Target: the (d)CMP kinase of a Parcubacteria group bacterium, an enzyme that phosphorylates cytidine nucleotides: MNKRIAIIGISGSGKSTLSRKIAEKTRLPLFHMDTLYWKANWQAVPESEYLKAHELLVGRSEWIIEGYIDGKMANRLKNTDLVIYLDYSGFRCVWQLILRRLKYDKKNRPELPKEALERLKPSFFWMVLKGGERMGIEEAISNGNPTNLKRFYSYKQLKQFLAKEF
Starting binder, a minibinder of 82 residues: EDDFEELLEEAAEKTKSPKAKKFFRKFLALYKKFKANGGHVDDDELDEYDELFEEGGNLSEKEKAELFDALYKLMKDYLYDQ
Every structure described here, and every shift in binding, up or down, comes from computation and has not been checked by experiment.

Q: The starting design serves as the first template, the design each variant is compared with. What happens when it takes p.Asp44Gln on helix 3, with p.Leu67Val and p.Leu79Ile on helix 4?

A: The three mutations together are predicted to be tolerated, with binding about the same, and the template stays as it was. Asp44 rests against the target's Tyr155 and forms a salt bridge with its Lys159; Gln44 keeps no steady contact. Val67 still touches the target's Phe91. Ile79 trades the target's Asp105 and Leu120 for Arg101 and Leu102, with a backbone hydrogen bond to Arg101. The lost charge pair and the new contacts may roughly cancel out.

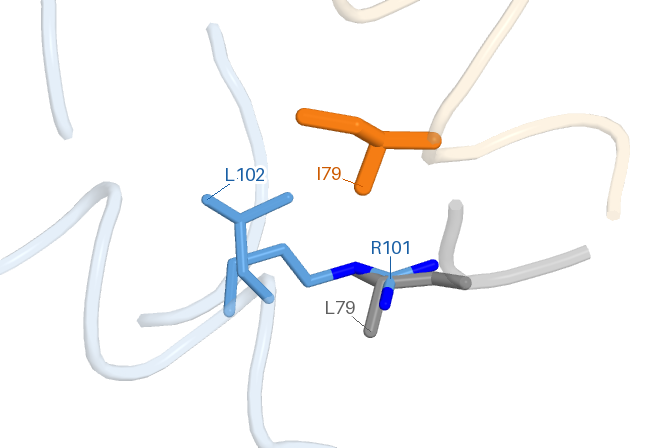
Close-up of p.Leu79Ile, with the old side chain in gray, the new one in orange and the target's Arg101 and Leu102 in blue, the old binder being laid onto the new pose. Here and below, any dashes link polar atoms that lie close in one sampled model; the text goes by what most predictions agree on, which may be fewer bonds.

Q: What does p.Tyr49Gln do, on helix 3 of the binder?

A: This variant is predicted to strengthen binding, and it becomes the template. Tyr49 has no steady contact with the target, whereas Gln49 lightly touches the target's Arg92, Trp95, Gln96 and Leu99. A plausible reason is that a smaller, polar side chain suits a spot beside Arg92 and Gln96. The gain comes even though the binder's Asp44 loses its salt bridge with the target's Lys159.

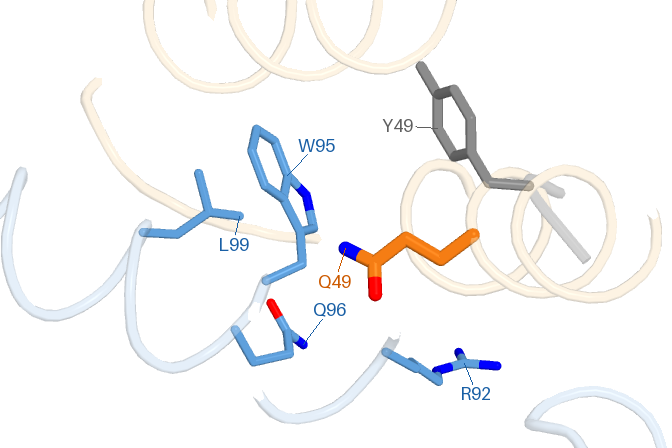
Close-up of p.Tyr49Gln beside the target's Arg92, Trp95, Gln96 and Leu99, with the old binder laid onto the new pose.

Q: Phe27 lies on helix 2, facing the target's Trp95. How does p.Phe27Gln fare?

A: It is predicted to weaken binding, so the template is kept. Gln27 still reaches Trp95, so the contact survives in name. Its quality probably does not: a polar amide is likely a poorer partner for a large aromatic ring than phenylalanine is. The backbone hydrogen bond from the binder's Leu46 to the target's Arg92 also disappears.

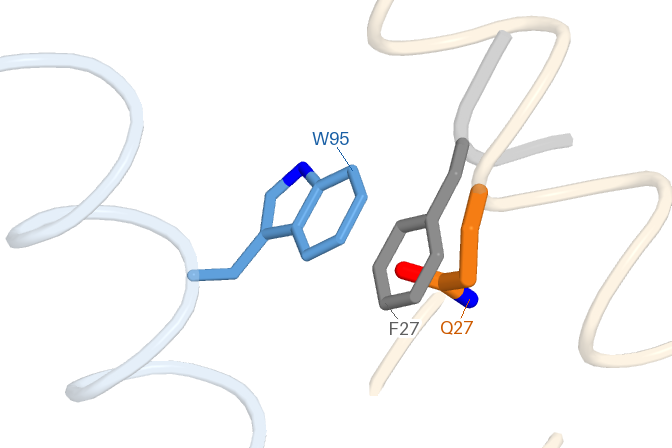
Close-up of p.Phe27Gln next to the target's Trp95.

Q: What if the template takes p.Leu46Ala on helix 3, p.Tyr78Phe on helix 4 and p.Gln82Arg in the tail?

A: The model rates this variant less likely to bind, and it is not carried forward. Leu46 touches the target's Tyr155 and its backbone hydrogen-bonds to Arg92; Ala46 keeps the first and loses the second. Phe78 still lies against the target's Leu102, as Tyr78 does, and residue 82 has no steady contact either way. Nearby, the binder's Asp43 lets go of Tyr155. The smaller alanine may hold this edge less well, but the three mutations are not separated.

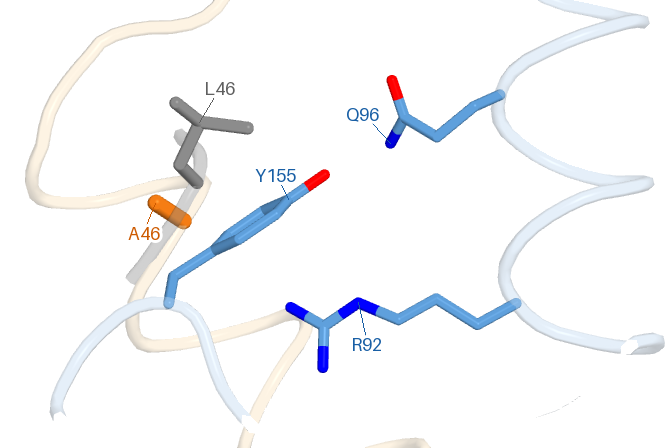
Close-up of p.Leu46Ala with the target's Arg92, Gln96 and Tyr155.

Q: Asp50 sits on helix 3 and Phe68 on helix 4. What is the effect of p.Asp50Leu with p.Phe68Leu?

A: Weaker binding is predicted for the pair, and the template does not change. Asp50 makes a salt bridge with the target's Arg92, touches Ser154 and Tyr155, and hydrogen-bonds through its side chain to the backbone of Tyr155 and Lys156. Leu50 only lies against Arg92 and Trp95. Leu68 keeps the target's Trp126 and Leu129 and adds Phe91. The binder also shifts in its pose. Leucine has neither charge nor polar groups to replace what Asp50 offers, which probably matters, though the variant does not isolate it.

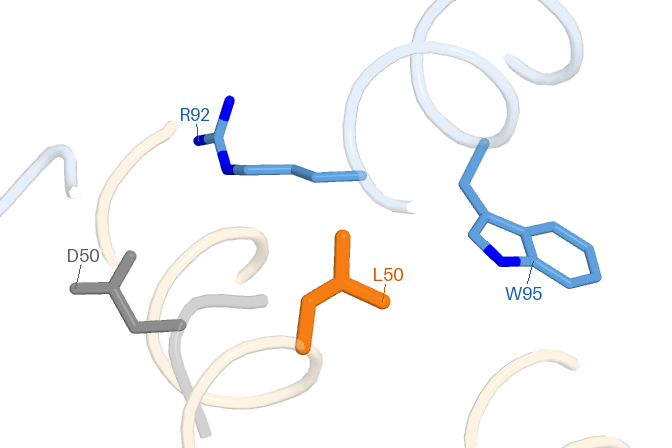
Close-up of p.Asp50Leu with the target's Arg92 and Trp95, the old binder laid onto the new pose.

Q: And p.Phe68Met on its own?

A: Predicted binding is about the same, so this mutation counts as tolerated but is not adopted. Phe68 touches the target's Trp126 and Leu129; Met68 touches Phe91 and Leu129. One greasy side chain replaces another of similar reach, which may be why little changes.

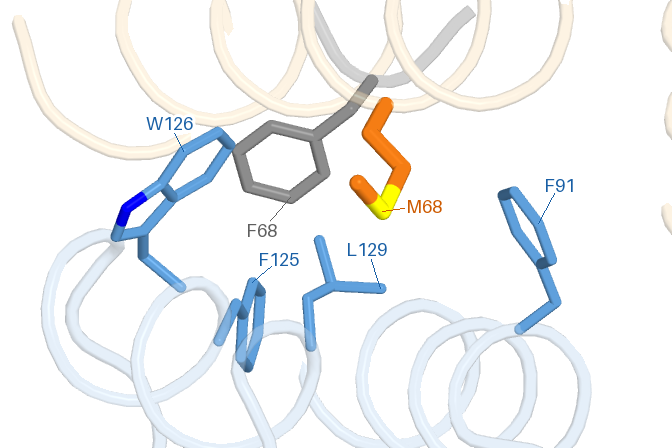
Close-up of p.Phe68Met among the target's Phe91, Phe125, Trp126 and Leu129.

Q: How does the template respond to p.Leu59Ile, in the loop before helix 4, together with p.Phe68Tyr?

A: The combination is predicted to be damaging, and it is set aside. Leu59 only grazes the target's Phe91, and Ile59 has no steady contact. Tyr68 keeps the target's Leu129 but loses Trp126. The pose shifts as well, and the backbone hydrogen bond from the binder's Leu46 to the target's Arg92 is lost. Tyrosine's hydroxyl may sit poorly in such a greasy area, but the share of each mutation is unknown.

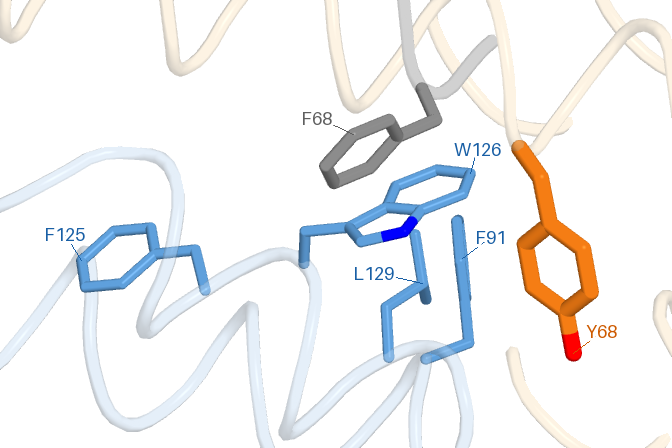
Close-up of p.Phe68Tyr among the target's Phe91, Phe125, Trp126 and Leu129.

Q: What follows from p.Gly39Tyr, in the loop between helices 2 and 3, with p.Tyr80Asp near the end of helix 4?

A: This variant is more likely to bind, by the model, and it becomes the new template. Gly39 offers a backbone hydrogen bond to the target's Lys103; Tyr39 instead lays its side chain against Lys106. Tyr80 touches the target's Pro122 and hydrogen-bonds through its side chain to the backbone of Leu120 and Lys121, all of which Asp80 gives up. The new contact at position 39 may outweigh those losses, but the pair is only seen together.

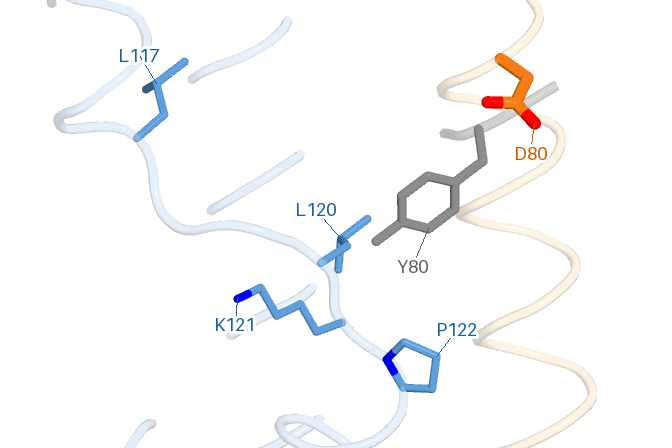
Close-up of p.Tyr80Asp near the target's Leu117, Leu120, Lys121 and Pro122.

Q: Asp50 and Phe53 are neighbors on helix 3. What do p.Asp50Trp and p.Phe53Val do to the template?

A: They are predicted to weaken binding greatly, and the template stands. Trp50 takes up the contacts with the target's Phe91, Arg92 and Trp95 that Phe53 makes in the template, while Val53 reaches nothing steadily. Asp50's contacts with Ser154 and Tyr155 vanish, as do its side chain's hydrogen bonds to the backbone of Tyr155 and Lys156. The pose shifts too. Probably the large tryptophan cannot stand in for a small acid here, though the loss of Phe53 may count as much.

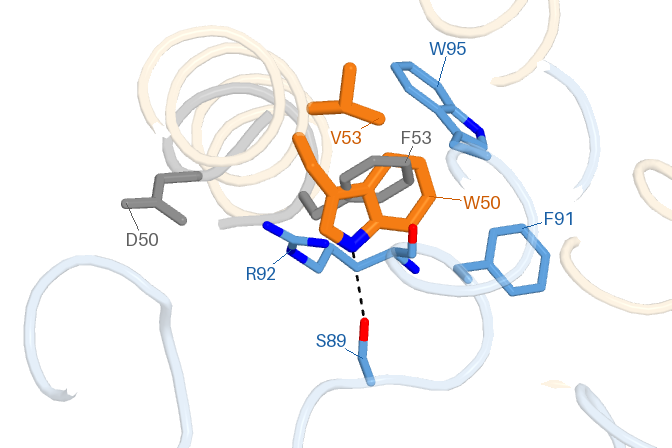
Close-up of p.Asp50Trp and p.Phe53Val with the target's Ser89, Phe91, Arg92 and Trp95, the old binder laid onto the new pose.

Q: What if Asp47 on helix 3 is lengthened by p.Asp47Glu while Phe68 on helix 4 is stripped back by p.Phe68Gly?

A: Together these are predicted to be advantageous, and both are carried forward in the template. Glu47 keeps the salt bridge with the target's Lys159 and adds contact with Tyr155, perhaps because its side chain is longer. Gly68 makes only slight contact with the target's Phe91, Phe125, Trp126 and Leu129, where Phe68 rests firmly against Val94, Trp126 and Leu129. The contacts do not show whether losing that bulk helps or is merely outweighed.

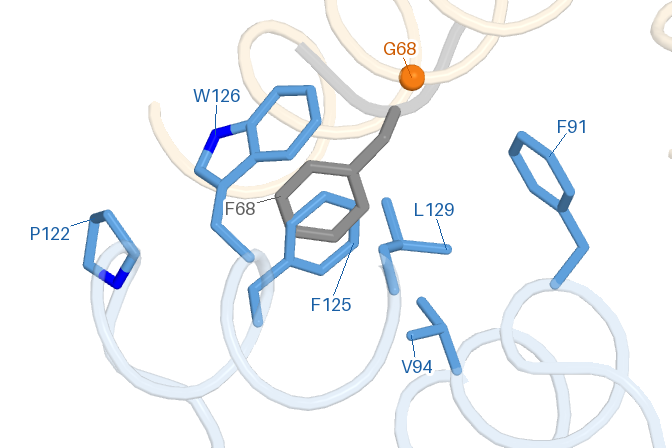
Close-up of p.Phe68Gly among the target's Phe91, Val94, Pro122, Phe125, Trp126 and Leu129.

Q: Does a larger side chain near the end of helix 4, p.Leu79Phe, change the outlook?

A: Hardly: binding is predicted to stay about the same, and the template is unchanged. Leu79 touches the target's Arg101 and Leu120, while Phe79 reaches Ile98, Arg101, Leu102 and Phe125. Against this, the binder's Tyr78 loses a hydrogen bond to the target's Asp105. The gains and losses may balance.

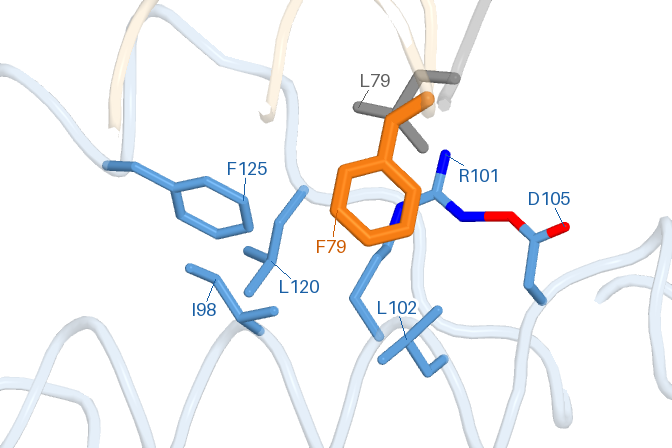
Close-up of p.Leu79Phe with the target's Ile98, Arg101, Leu102, Asp105, Leu120 and Phe125.

Q: Asp43 opens helix 3. What comes of p.Asp43Glu alone?

A: The mutation is predicted to be tolerated, with no real change, and it is not adopted at this point. Asp43 touches the target's Tyr155 and hydrogen-bonds to it. Glu43 turns to a salt bridge with the target's Lys21 instead. Both residues carry a negative charge, so one favorable polar contact may simply replace another.

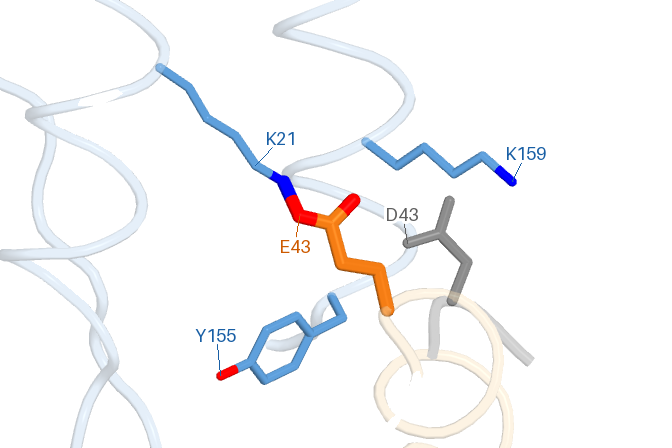
Close-up of p.Asp43Glu with the target's Lys21, Tyr155 and Lys159.

Q: How does the template take p.Phe4Met on helix 1 and p.Leu46Phe on helix 3?

A: Badly: much weaker binding is predicted, and neither mutation is kept. Phe4 lies against the target's Trp95, Ile98 and Leu102; Met4 loses Trp95 and only grazes the other two. Phe46 keeps both the backbone hydrogen bond to Arg92 and the contact with Tyr155. The contacts therefore point toward the lost aromatic ring at position 4, without clearing Phe46 of blame.

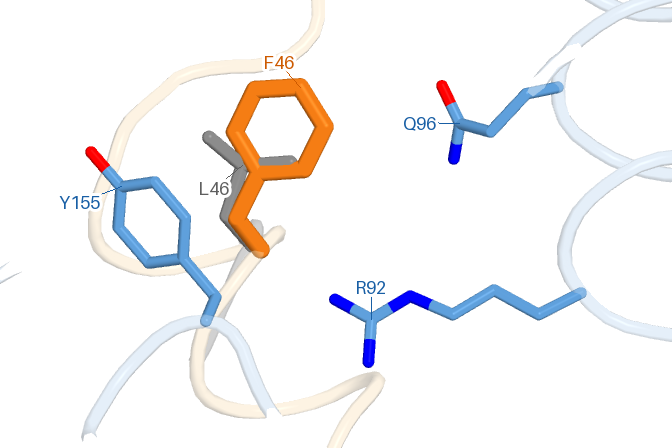
Close-up of p.Leu46Phe with the target's Arg92, Gln96 and Tyr155.

Q: What if p.Asp43Glu returns, now alongside p.Phe24Leu on helix 2 and p.Tyr72His on helix 4?

A: This variant is predicted to strengthen binding, and all three mutations enter the template. Residue 24 has no steady contact before or after. Glu43 this time keeps the hydrogen bond and the contact with the target's Tyr155. His72 holds on to the target's Trp126 but leaves Pro122 and Phe125. Elsewhere, the binder's Leu30 gains Trp95 and its Tyr78 gains Asp105. The contacts do not settle which mutation helps, though p.Asp43Glu alone made no real difference in the earlier template.

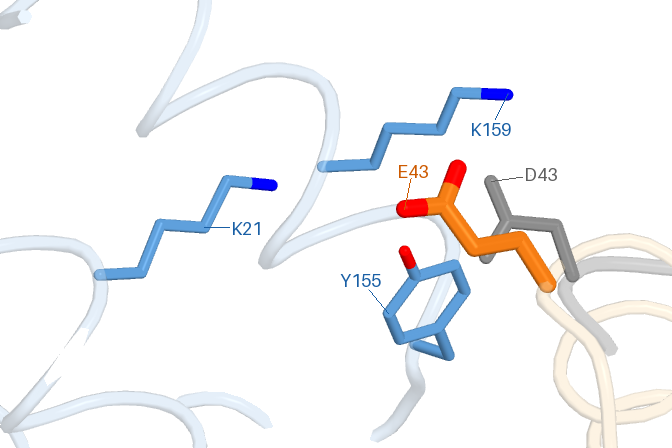
Close-up of p.Asp43Glu, made alongside two other mutations, with the target's Lys21, Tyr155 and Lys159.

Q: What is the result of p.Phe4Trp on helix 1 with p.Met75His on helix 4?

A: Binding is predicted to be far weaker, and the template remains. Trp4 keeps the target's Ile98 and Leu102 but loses Trp95. His75 exchanges Ile98 and Trp126 for Arg101, Pro122 and Phe125, and its side chain hydrogen-bonds to the backbone of Leu120. Even with these new contacts the pair fares poorly, perhaps because histidine is more polar than the methionine it replaces.

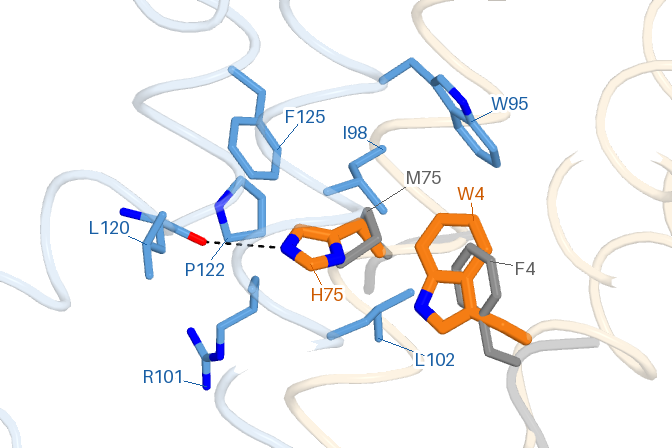
Close-up of p.Phe4Trp and p.Met75His with the target's Trp95, Ile98, Arg101, Leu102, Leu120, Pro122 and Phe125.

Q: Gln49 and Asp50 sit side by side on helix 3. What happens with p.Gln49Leu and p.Asp50Ser?

A: The model makes this variant much less likely to bind, and it goes no further. Leu49 still touches the target's Gln96 but loses the hydrogen bond to it. Ser50 keeps a side-chain hydrogen bond to the backbone of Tyr155, but not the one to Lys156, nor the salt bridge with Arg92. Serine has no charge to pair with that arginine, a likely part of the loss.

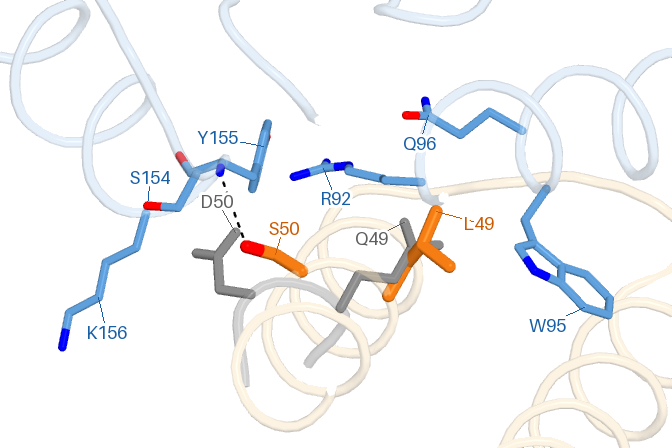
Close-up of p.Gln49Leu and p.Asp50Ser with the target's Arg92, Trp95, Gln96, Ser154, Tyr155 and Lys156.

Q: Tyr39 lies against three target lysines, Lys103, Lys106 and Lys107. What do p.Tyr39Glu and p.Gln49Ile bring?

A: A large predicted loss of binding, so the template is retained. Gln49's hydrogen bond to the target's Gln96 is at stake as well, but the model cannot place this variant reliably, so its new contacts cannot be read. An acid facing lysines looks sensible on charge alone; here that is not enough to rescue the pair, and the cause stays open.

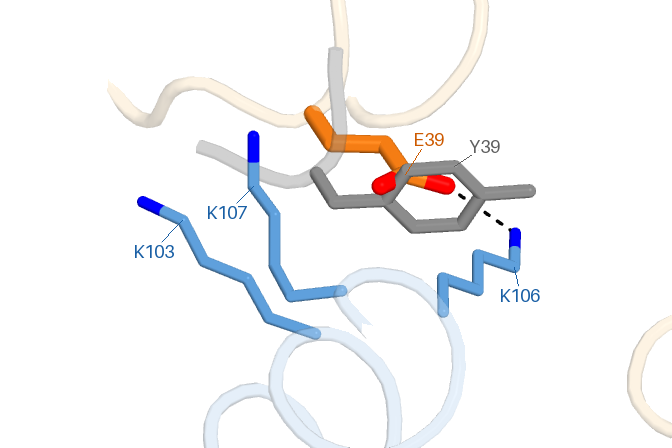
Close-up of p.Tyr39Glu with the target's Lys103, Lys106 and Lys107.

Q: Glu55, in the loop after helix 3, has no steady contact with the target. Is p.Glu55Arg harmless?

A: No, it is predicted to be severely damaging, and the template is kept. Arg55 makes no steady contact either, so the interface does not explain the result. Reversing a charge could disturb the binder itself, but nothing here shows that.

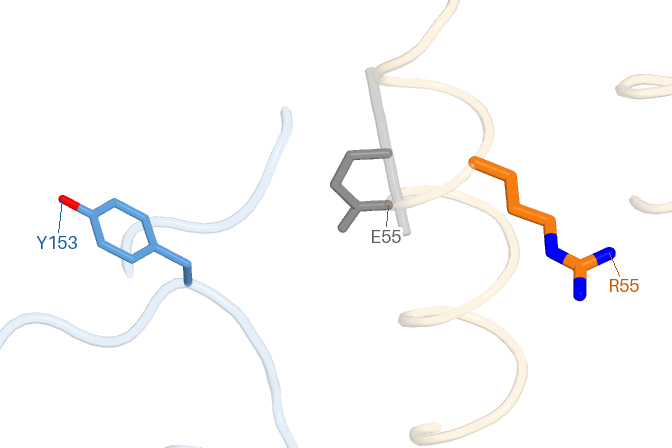
Close-up of p.Glu55Arg near the target's Tyr153.

Q: Which design is the overall best?

A: It is the variant that added p.Phe24Leu, p.Asp43Glu and p.Tyr72His to p.Tyr49Gln, p.Gly39Tyr, p.Tyr80Asp, p.Asp47Glu and p.Phe68Gly. Its binding is predicted to be far stronger than the starting design's.
Final binder: EDDFEELLEEAAEKTKSPKAKKFLRKFLALYKKFKANGYHVDEDELEEQDELFEEGGNLSEKEKAELGDALHKLMKDYLDDQ

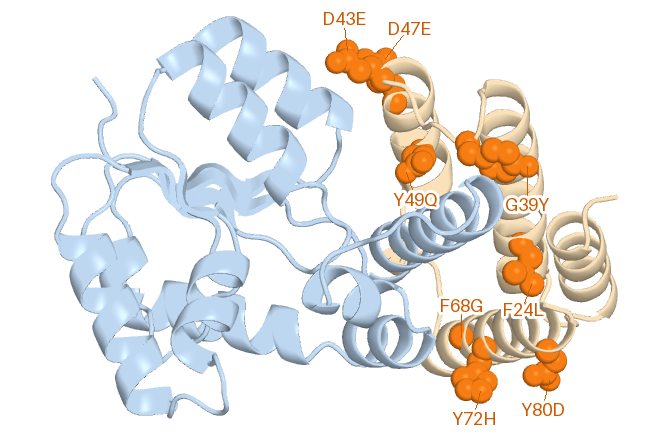
The whole final complex, with the target in pale blue, the binder in pale orange and the side chains that differ from the start as orange spheres.

Q: What does this target want from a binder?

A: The predictions favor a greasy, largely aromatic face against the target's Trp95, Ile98 and Leu102. Phe27 is the clearest case, since glutamine there weakens predicted binding on its own. Phe4 also looks worth keeping: methionine and tryptophan both appear in strongly losing variants, though never alone. Phe53, which spans the target's Phe91, Arg92 and Trp95, carries the same advice with the same doubt.

Beside this face, the predictions favor acids on helix 3. Asp50 serves Arg92 and the stretch from Ser154 to Lys156, and leucine, tryptophan and serine there all come with losses, each time beside another mutation. Glu47 pairs with Lys159, and position 43 accepts either acid. Position 49 prefers glutamine to tyrosine, and leucine and isoleucine appear there only in losing pairs. Leu46 is best left alone, as alanine and phenylalanine both come with losses.

On helix 4, position 79 tolerates isoleucine and phenylalanine, and position 68 does not need a large side chain, since glycine sits in a winning pair. Tyr39 against the lysines, His72 and Asp80 belong to favored combinations, but their own shares are unproven. What to avoid is trading the acid at position 50 for a greasy or uncharged side chain, putting a polar one in place of Phe27, and assuming that a residue without contacts, such as Glu55, is free to change.